Biochemist: What is the target, and where does the binder sit?

Structural biologist: It is oxaloacetate decarboxylase from Vibrio cholerae, possibly just one domain. The binder, a nanobody, sits on an acidic patch of strands and loops. All structures and binding outcomes here are computed predictions, not measurements.

Biochemist: Here is the target: MKVDGVVYDVEVGSQGQLTSVVPAGQKAAPKLAVATPTQGAEAVAAPLAGTIFKIQVEQGDEVAEGDVLIVLEAMKMETEIRAARSGVIQELHVKEGDSVRVGASLLSLA

And the starting nanobody, numbered sequentially along its chain: QVQLVESGGGLVQAGGSLRLSCTASGRTSSIKQMAWFRQAPGKERDRVSAIDFVIDDIWYHDSVKGRFTISRDNAKNTVYLQMNSLKPEDTAVYYCAAKLLRSDGSPGARFYWGQGTQVTVSS

In silico complex, binder last:
């Protein structure tokens, strides 16, 4: 039942699993995987050598499958590095302007 | 700081079409991305499509490419999801979501959510 407008702190998820992903005022990010950062943490690696042109995320950001995380420039072409799944950015391992090799870890996602 | 209201859900026969709408209010000038997610009973909430206003990107999940189209009307702070050739597998609650920019122009940390609208596709 909604109350007078948007349920801004929706008690969240009707999953019943206490998957409190309710961003509307709830601190859902801590619920997702904050207790086990190593579980599900997954490095996102450079698919080719190049220079980090833009970083679209910061540590702690929620992302969803398909979100552009980093734009890598190689040979005057831009390559978008996209999230393979939903998650929260755990660490950034690079900054704009850095050179990276194939396979270099760019960030981790849990 | 932003409120999202979905509409346009309903019951439709397989092969039919629906158009969902999501209207944003509040700090709409800070919106970086709007997206549609869906959640079927017993499944996780998955992103279906997104439109990013800062990098001018449109994304579709492979399961809906060629059938669904996201679009926007900036004058009304509204995004649409045109859903064609609907299948029973598309049955779900569809949620509108948004990410905002922070005051310094960097991407915001989290998604804001609407309450969802039910789409049911009967065989």

Each variant builds on the best design so far, its parent. Do Ile55Met and Asp57Tyr, in CDR2, disrupt association? Ile55 rests on target Val68, while Asp57 forms a salt bridge with target Arg82 but lies near Glu80.

Structural biologist: No, association is predicted to be promoted, and this becomes the parent. Met55 lies against target Gln56, and Tyr57 against Val68 and Arg82. Trading a salt bridge for aromatic packing may pay because it also removes repulsion from Glu80, though either mutation could be responsible.

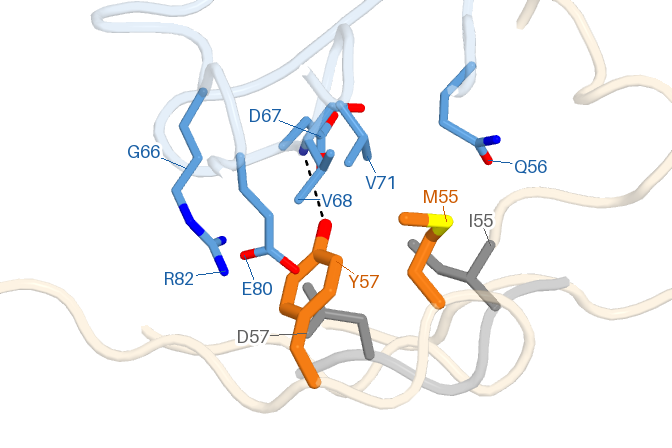
Asp57Tyr and Ile55Met near target Gln56, Val68, Glu80 and Arg82, with old side chains gray, new ones orange and target residues blue. Dashes in these pictures mark polar contacts in a single prediction; only those that persist from model to model count as bonds in the text.

Biochemist: Would Trp59Asn with Arg110Met make the binder better? Trp59, in CDR2, covers target Glu65 and Gly66; Arg110, in CDR3, grazes target Glu62.

Structural biologist: Probably not; it looks far worse, with no reliable binding position predicted. Losing a broad ring and a positive charge beside acidic residues could both hurt.

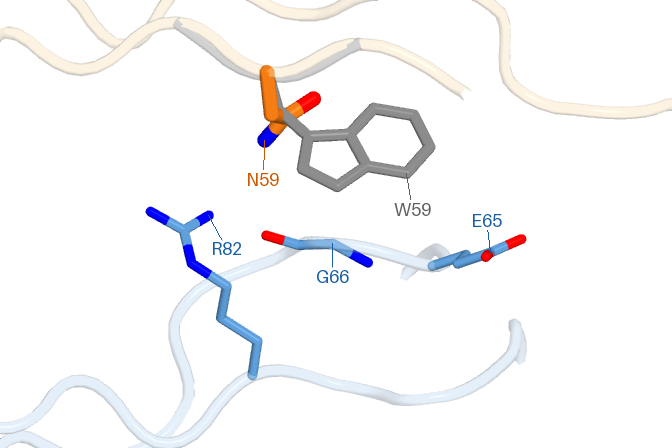
Trp59Asn overlaid on the parent's pose, near target Glu65, Gly66 and Arg82.

Biochemist: How would you categorise Ser106Asp? This CDR3 serine only brushes target Glu58.

Structural biologist: As affinity-enhancing in the prediction, so it is kept. Asp106 has no lasting target contact, but binder Lys99 gains a salt bridge to target Asp67, and binder Arg102 now leans on Glu58 and hydrogen-bonds to Gln59's backbone. The benefit seems indirect, perhaps through the loop's shape.

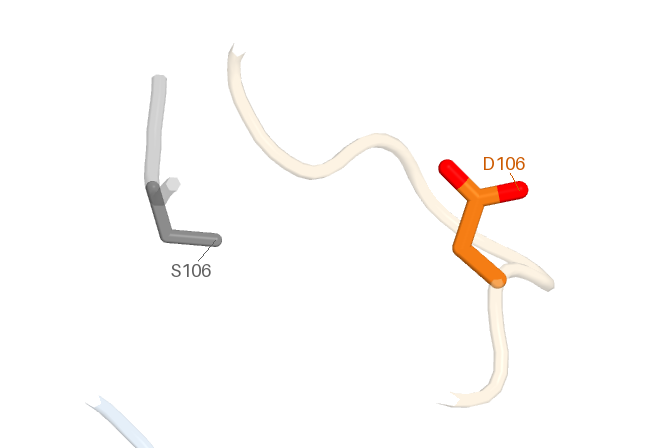
Ser106Asp, with the old binder overlaid on the new pose and no target residue close enough to draw.

Biochemist: Tell me plainly whether Tyr57Asp, Arg102Leu, Pro107Thr and Gly108Asn together help or harm. Tyr57 contacts target Val68 and Arg82, and Arg102 pairs with Glu58 and Asp61. CDR3's Pro107 and Gly108 skim the target around Gly60.

Structural biologist: They harm predicted binding severely, leaving no trustworthy pose. Restoring an acid near target Glu80 and removing Arg102's salt bridges are both plausible causes.

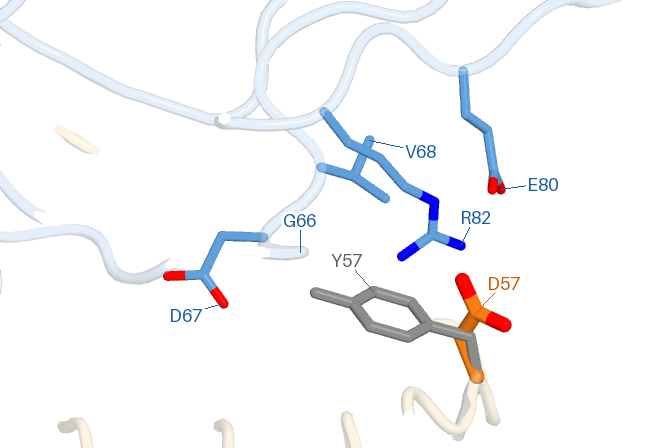
Tyr57Asp overlaid on the parent's pose, near target Val68, Glu80 and Arg82.

Biochemist: What's the effect of Trp59Leu, Pro107Gly, Gly108Gln and Ala109Leu? Trp59 covers target Glu65 and Gly66, and residues 107 and 108 pass lightly over Gly60. Ala109, also in CDR3, hydrogen-bonds through its backbone to target Asp61 and Glu62.

Structural biologist: Strongly negative, by prediction; the complex cannot be placed with confidence. A smaller side chain at 59 or altered flexibility in CDR3 might explain it.

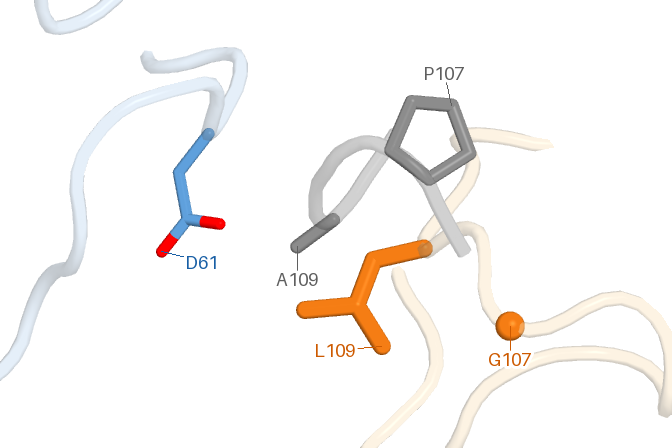
Ala109Leu and Pro107Gly overlaid on the parent's pose, near target Asp61.

Biochemist: Explain briefly how Tyr57Phe with Ala109Leu changes binding. Tyr57 hydrogen-bonds to target Val68's backbone and touches Val68 and Arg82, while Ala109 holds Asp61 and Glu62.

Structural biologist: It leaves predicted binding about as is, so the parent stays. Phe57 keeps only the Val68 packing, and Leu109 keeps alanine's contacts, as backbone bonds allow. Binder Arg110 gains a bond to target Gly60's backbone while Arg102 loses its bond to Gln59. The tyrosine hydroxyl seems dispensable here, unless the changes offset each other.

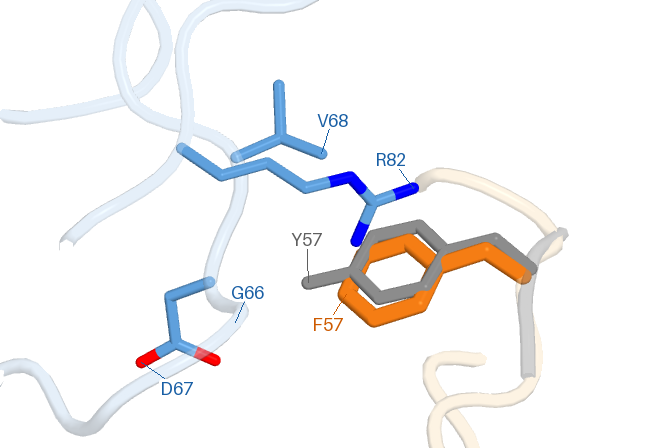
Tyr57Phe beside target Gly66, Asp67, Val68 and Arg82.

Biochemist: Do Lys32Arg in CDR1 and Leu101Pro, Asp104Ser and Pro107Ser in CDR3 disrupt association? Only Pro107 keeps any contact, faintly, with target Gln59 and Gly60.

Structural biologist: No, the model favors association, and all four carry forward. Arg32 hydrogen-bonds to target Gln56, including its backbone, plausibly thanks to arginine's reach and multiple donors. Pro101 and Ser104 stay clear, Ser107 remains marginal, and binder Arg102 loses its Glu58 packing and Asp61 salt bridge. Arg32 is the visible gain, but its share is not isolated.

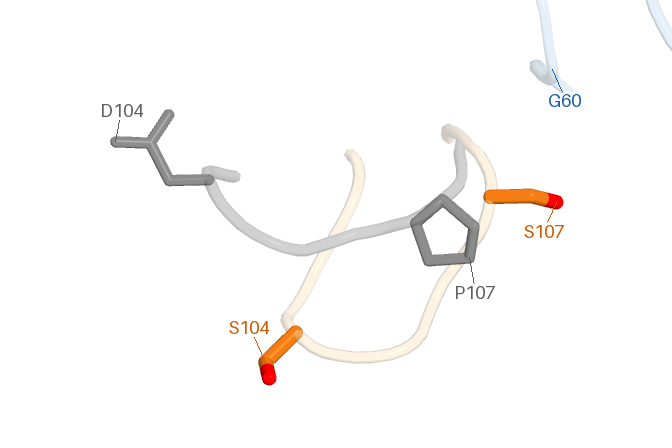
Pro107Ser and Asp104Ser, shown with target Gly60.

Biochemist: Would Ser107Asn, Ala109Lys, Arg110Asp and Phe111Thr improve the binder? Ser107 is peripheral, Ala109 bonds to target Asp61 and Glu62, and Arg110 rests on Glu62. CDR3's Phe111 bonds to Glu62 through its backbone and lies across Glu62, Val63 and Ala64.

Structural biologist: Probably not; it looks much worse, and no dependable pose emerges. Threonine offers far less surface than the ring, and Asp110 would put an acid beside target Glu62.

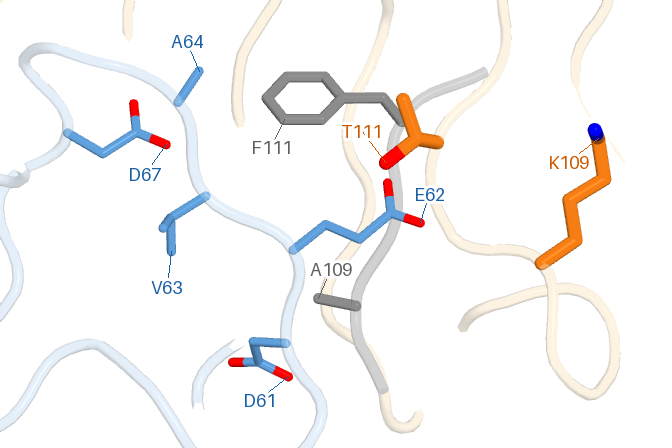
Phe111Thr and Ala109Lys overlaid on the parent's pose, near target Asp61 through Ala64.

Biochemist: Categorise Gly108Arg with Ala109Asp. Gly108 skims target Gly60 and Asp61; Ala109 sits against Asp61 and bonds to it and Glu62.

Structural biologist: Sharply affinity-reducing in the model, which finds no convincing pose. Asp109 may be repelled by those acids, and the loop may not tolerate losing its glycine.

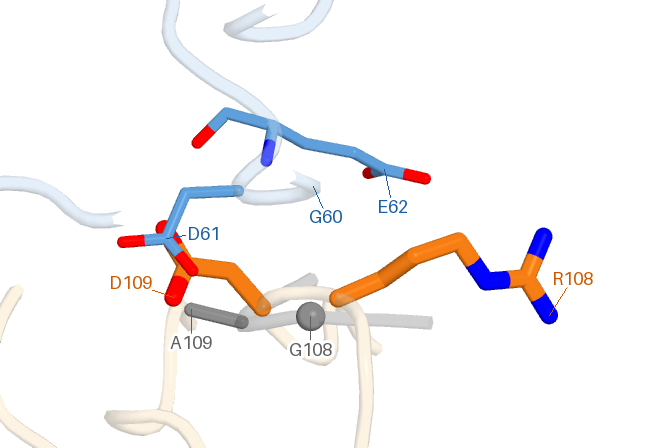
Gly108Arg and Ala109Asp overlaid on the parent's pose, near target Gly60, Asp61 and Glu62.

Biochemist: Do Tyr57Asn, Ser107Ile, Gly108Glu and Arg110Lys help or harm? Tyr57 holds target Val68, residues 107 and 108 brush Gly60, and Arg110 lies on Glu62.

Structural biologist: They are expected to harm binding badly, and the placement becomes uncertain. Asparagine lacks a ring to cover target Val68, and Glu108 would bring negative charge toward Asp61; either might contribute.

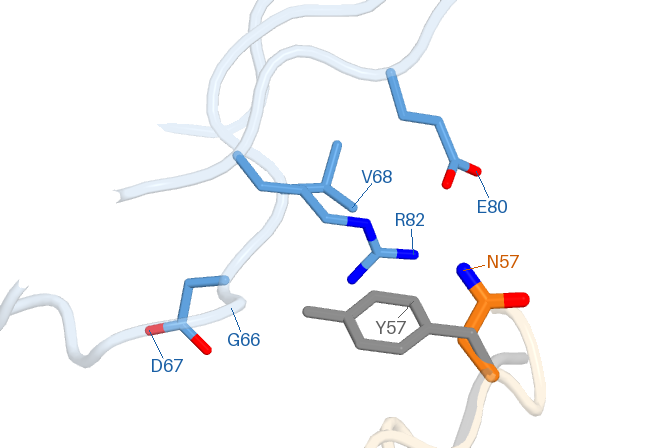
Tyr57Asn overlaid on the parent's pose, near target Val68, Glu80 and Arg82.

Biochemist: What's the effect of Tyr57His alone, given that the tyrosine lies on target Val68 and bonds to its backbone?

Structural biologist: Very negative, as modelled. The pose shifts, and His57 merely grazes target Arg82. Binder Met55 also leaves Val68, and Arg32 loses a bond to Gln56. Since phenylalanine was tolerated alongside Ala109Leu, I infer that this position needs a larger, more hydrophobic ring than histidine's.

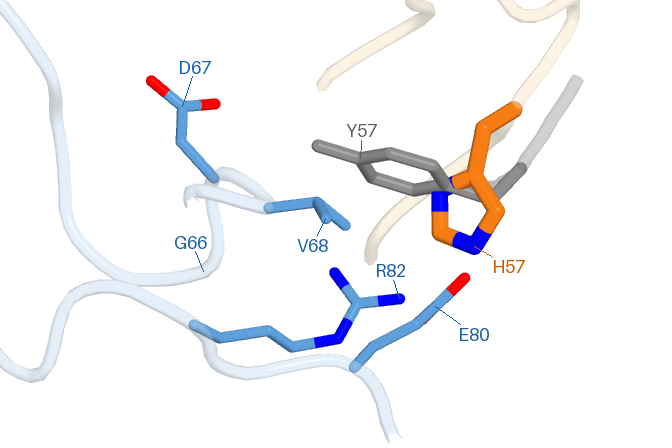
Tyr57His beside target Val68, Glu80 and Arg82.

Biochemist: How does Gly108Lys change binding? The glycine has only slight contact with target Gly60 and Asp61.

Structural biologist: It erodes predicted binding. Yet Lys108 settles against target Gly60, and binder Arg102 recovers its Glu58 packing and Asp61 salt bridge. The contacts don't explain the loss; perhaps the loop needs a backbone shape that glycine adopts most easily.

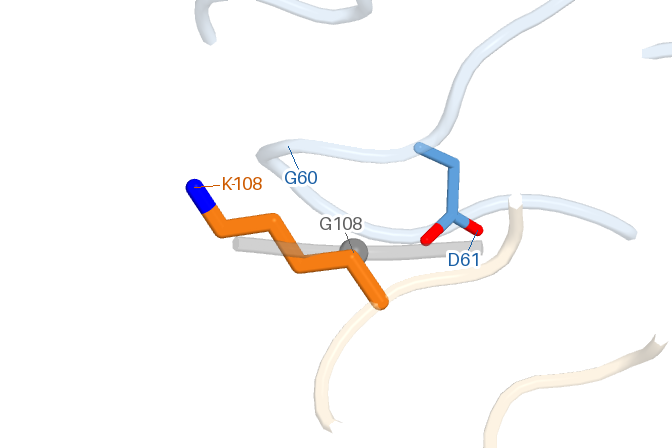
Gly108Lys beside target Gly60 and Asp61.

Biochemist: Do Tyr57Phe, Arg102Thr, Gly108Val and Ala109Gly disrupt association? Tyr57 bonds to target Val68, Arg102 to Gln59 and Ala109 to Asp61 and Glu62, while Gly108 skims Gly60 and Asp61.

Structural biologist: Yes, heavily, according to the prediction. Phe57 still covers target Val68, but its hydrogen bond goes, as does the one from 102. Thr102 and Val108 make only glancing contacts, and Gly109 keeps just the Glu62 backbone bond. With Phe57 tolerated earlier, the CDR3 mutations are the likelier cause.

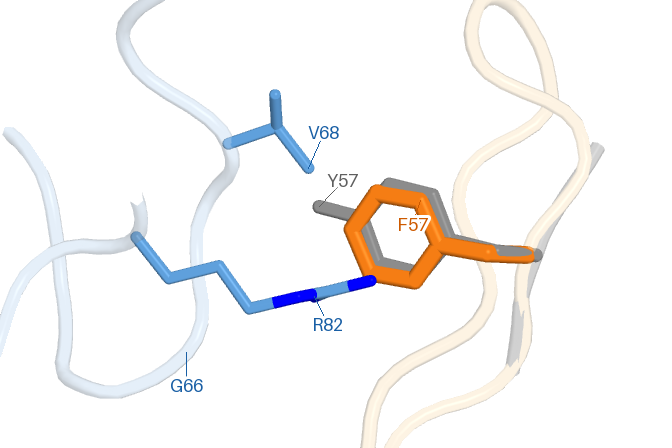
Tyr57Phe near target Gly66, Val68 and Arg82, with the old binder overlaid on the new pose.

Biochemist: Would Gly108Asn, Ala109Ser, Arg110Met and Phe111Tyr make it better? That stretch runs along target Gly60 to Ala64, with backbone hydrogen bonds from 109 and 111.

Structural biologist: Probably not; it looks far worse. Asn108 meets target Gly60, but Ser109 and Met110 hardly reach Glu62, and Tyr111 retains only packing on Glu62. The backbone bonds are gone, suggesting that the segment no longer lines up with the target strand.

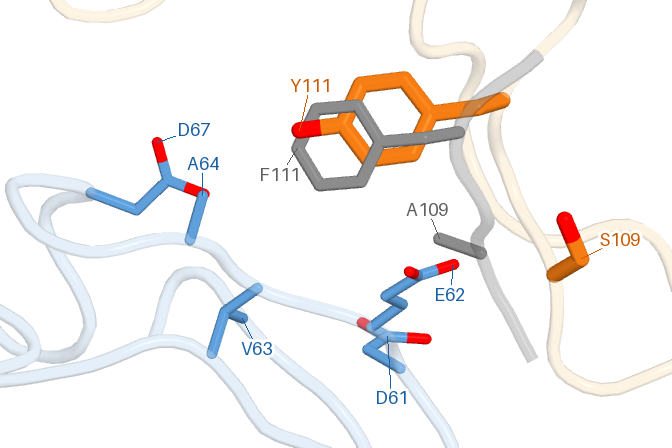
Phe111Tyr and Ala109Ser beside target Asp61 through Ala64.

Biochemist: Categorise Trp59Asn on its own. The tryptophan still covers target Glu65 and Gly66.

Structural biologist: Strongly affinity-reducing, as computed, with no credible pose. So this mutation suffices without Arg110Met. Glycine leaves the target's backbone exposed, which probably suits a broad, flat ring better than a small amide.

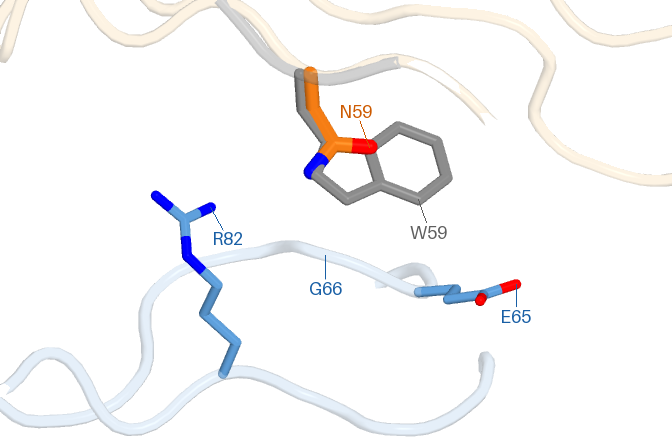
Trp59Asn overlaid on the parent's pose, near target Glu65, Gly66 and Arg82.

Biochemist: Plainly, do Tyr57Lys, Trp59Arg, Arg110Phe and Phe111Leu help or harm? The old residues rest, respectively, on target Val68, Glu65 and Gly66, Glu62, and Glu62 through Ala64.

Structural biologist: They do great harm in the model, which settles on no reliable arrangement. Added positive charge might seem suited to an acidic patch, but it apparently cannot make up for removing the rings at 57, 59 and 111.

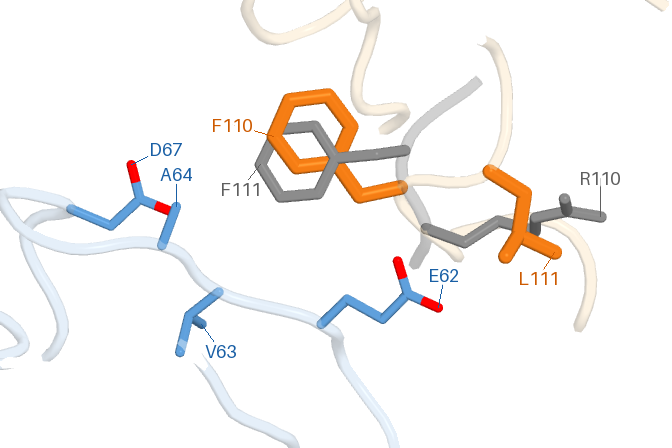
Phe111Leu and Arg110Phe overlaid on the parent's pose, near target Glu62, Val63 and Ala64.

Biochemist: What's the effect of Ser107Pro? The serine just brushes target Gln59 and Gly60.

Structural biologist: Neutral, by prediction, so the parent keeps serine. Proline makes the same faint contacts, which suggests that Pro107Ser contributed little to the earlier gain.

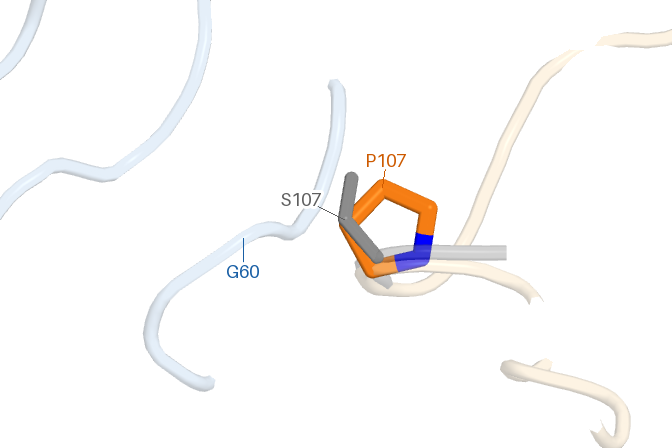
Ser107Pro beside target Gly60.

Biochemist: Explain how Ser107Gly with Phe111Asn changes binding. Ser107 sits at the margin by target Gly60, and Phe111 spans Glu62, Val63 and Ala64.

Structural biologist: It erodes predicted binding drastically, leaving the pose unresolved. Losing the hydrophobic ring over target Val63 and Ala64 is the likelier cause, although glycine could also loosen the loop.

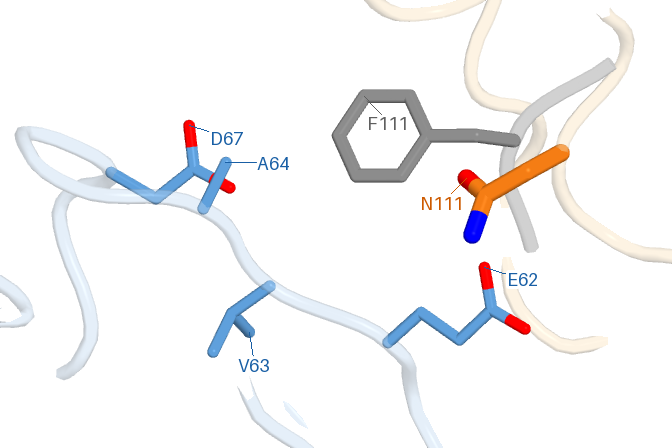
Phe111Asn overlaid on the parent's pose, near target Glu62, Val63 and Ala64.

Biochemist: Does Gly108Ser disrupt association? Again, the glycine only skims target Gly60 and Asp61.

Structural biologist: Yes, predicted association is badly disrupted. Ser108 touches target Gly60 and bonds to its backbone, binder Tyr57 regains Arg82, and Arg102 regains Glu58 and Asp61. Those gains cannot account for the result. Both small serine and long lysine lose here, pointing toward glycine's backbone freedom.

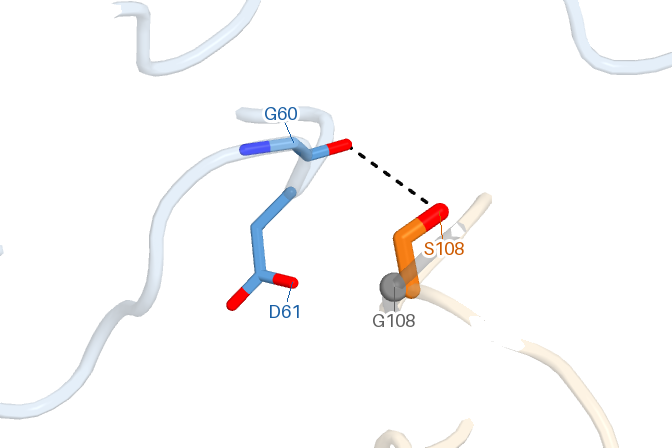
Gly108Ser near target Gly60 and Asp61, with the old binder overlaid on the new pose.

Biochemist: Which design comes out best overall?

Structural biologist: The one carrying Lys32Arg, Ile55Met, Asp57Tyr, Leu101Pro, Asp104Ser, Ser106Asp and Pro107Ser. It is predicted to bind far better than the start, with a confidently modelled interface.

Its sequence is: QVQLVESGGGLVQAGGSLRLSCTASGRTSSIRQMAWFRQAPGKERDRVSAIDFVMDYIWYHDSVKGRFTISRDNAKNTVYLQMNSLKPEDTAVYYCAAKLPRSSGDSGARFYWGQGTQVTVSS

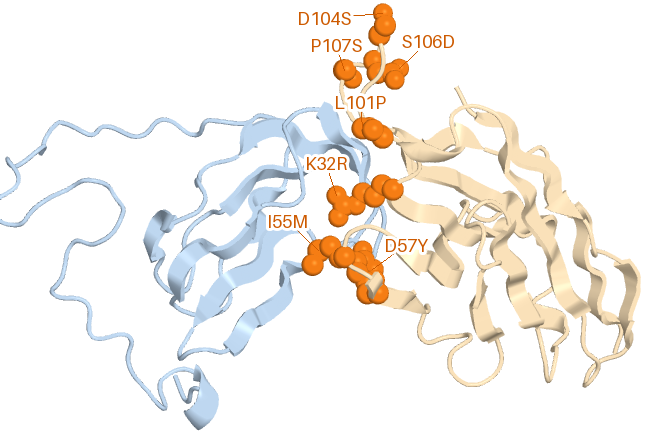
The whole final complex, with the target pale blue, the binder pale orange and side chains that differ from the start as orange spheres.

Biochemist: So what does this target want from a binder?

Structural biologist: The predictions favor a large hydrophobic ring at binder position 57 over target Val68, and tryptophan at 59 over Glu65 and Gly66. In CDR3 they favor glycine at 108, backbone bonds from 109 and 111 to target Asp61 and Glu62, and probably phenylalanine at 111, though it never changes alone. Position 109 appears to accept alanine or leucine, and 107 serine or proline. Aspartate at 106 seems to help indirectly.

Around this core, binder Arg32 and Met55 meet target Gln56, Arg102 bonds to Gln59, and Arg110 rests on Glu62. Binder Gln33, Arg47 and Lys99 converge on target Asp67, while framework Phe37 covers Ala64.

The predictions argue against small or polar replacements for the rings, against side chains at 108 even when they add contacts, and, less certainly, against acids facing target Asp61, Glu62 or Glu80.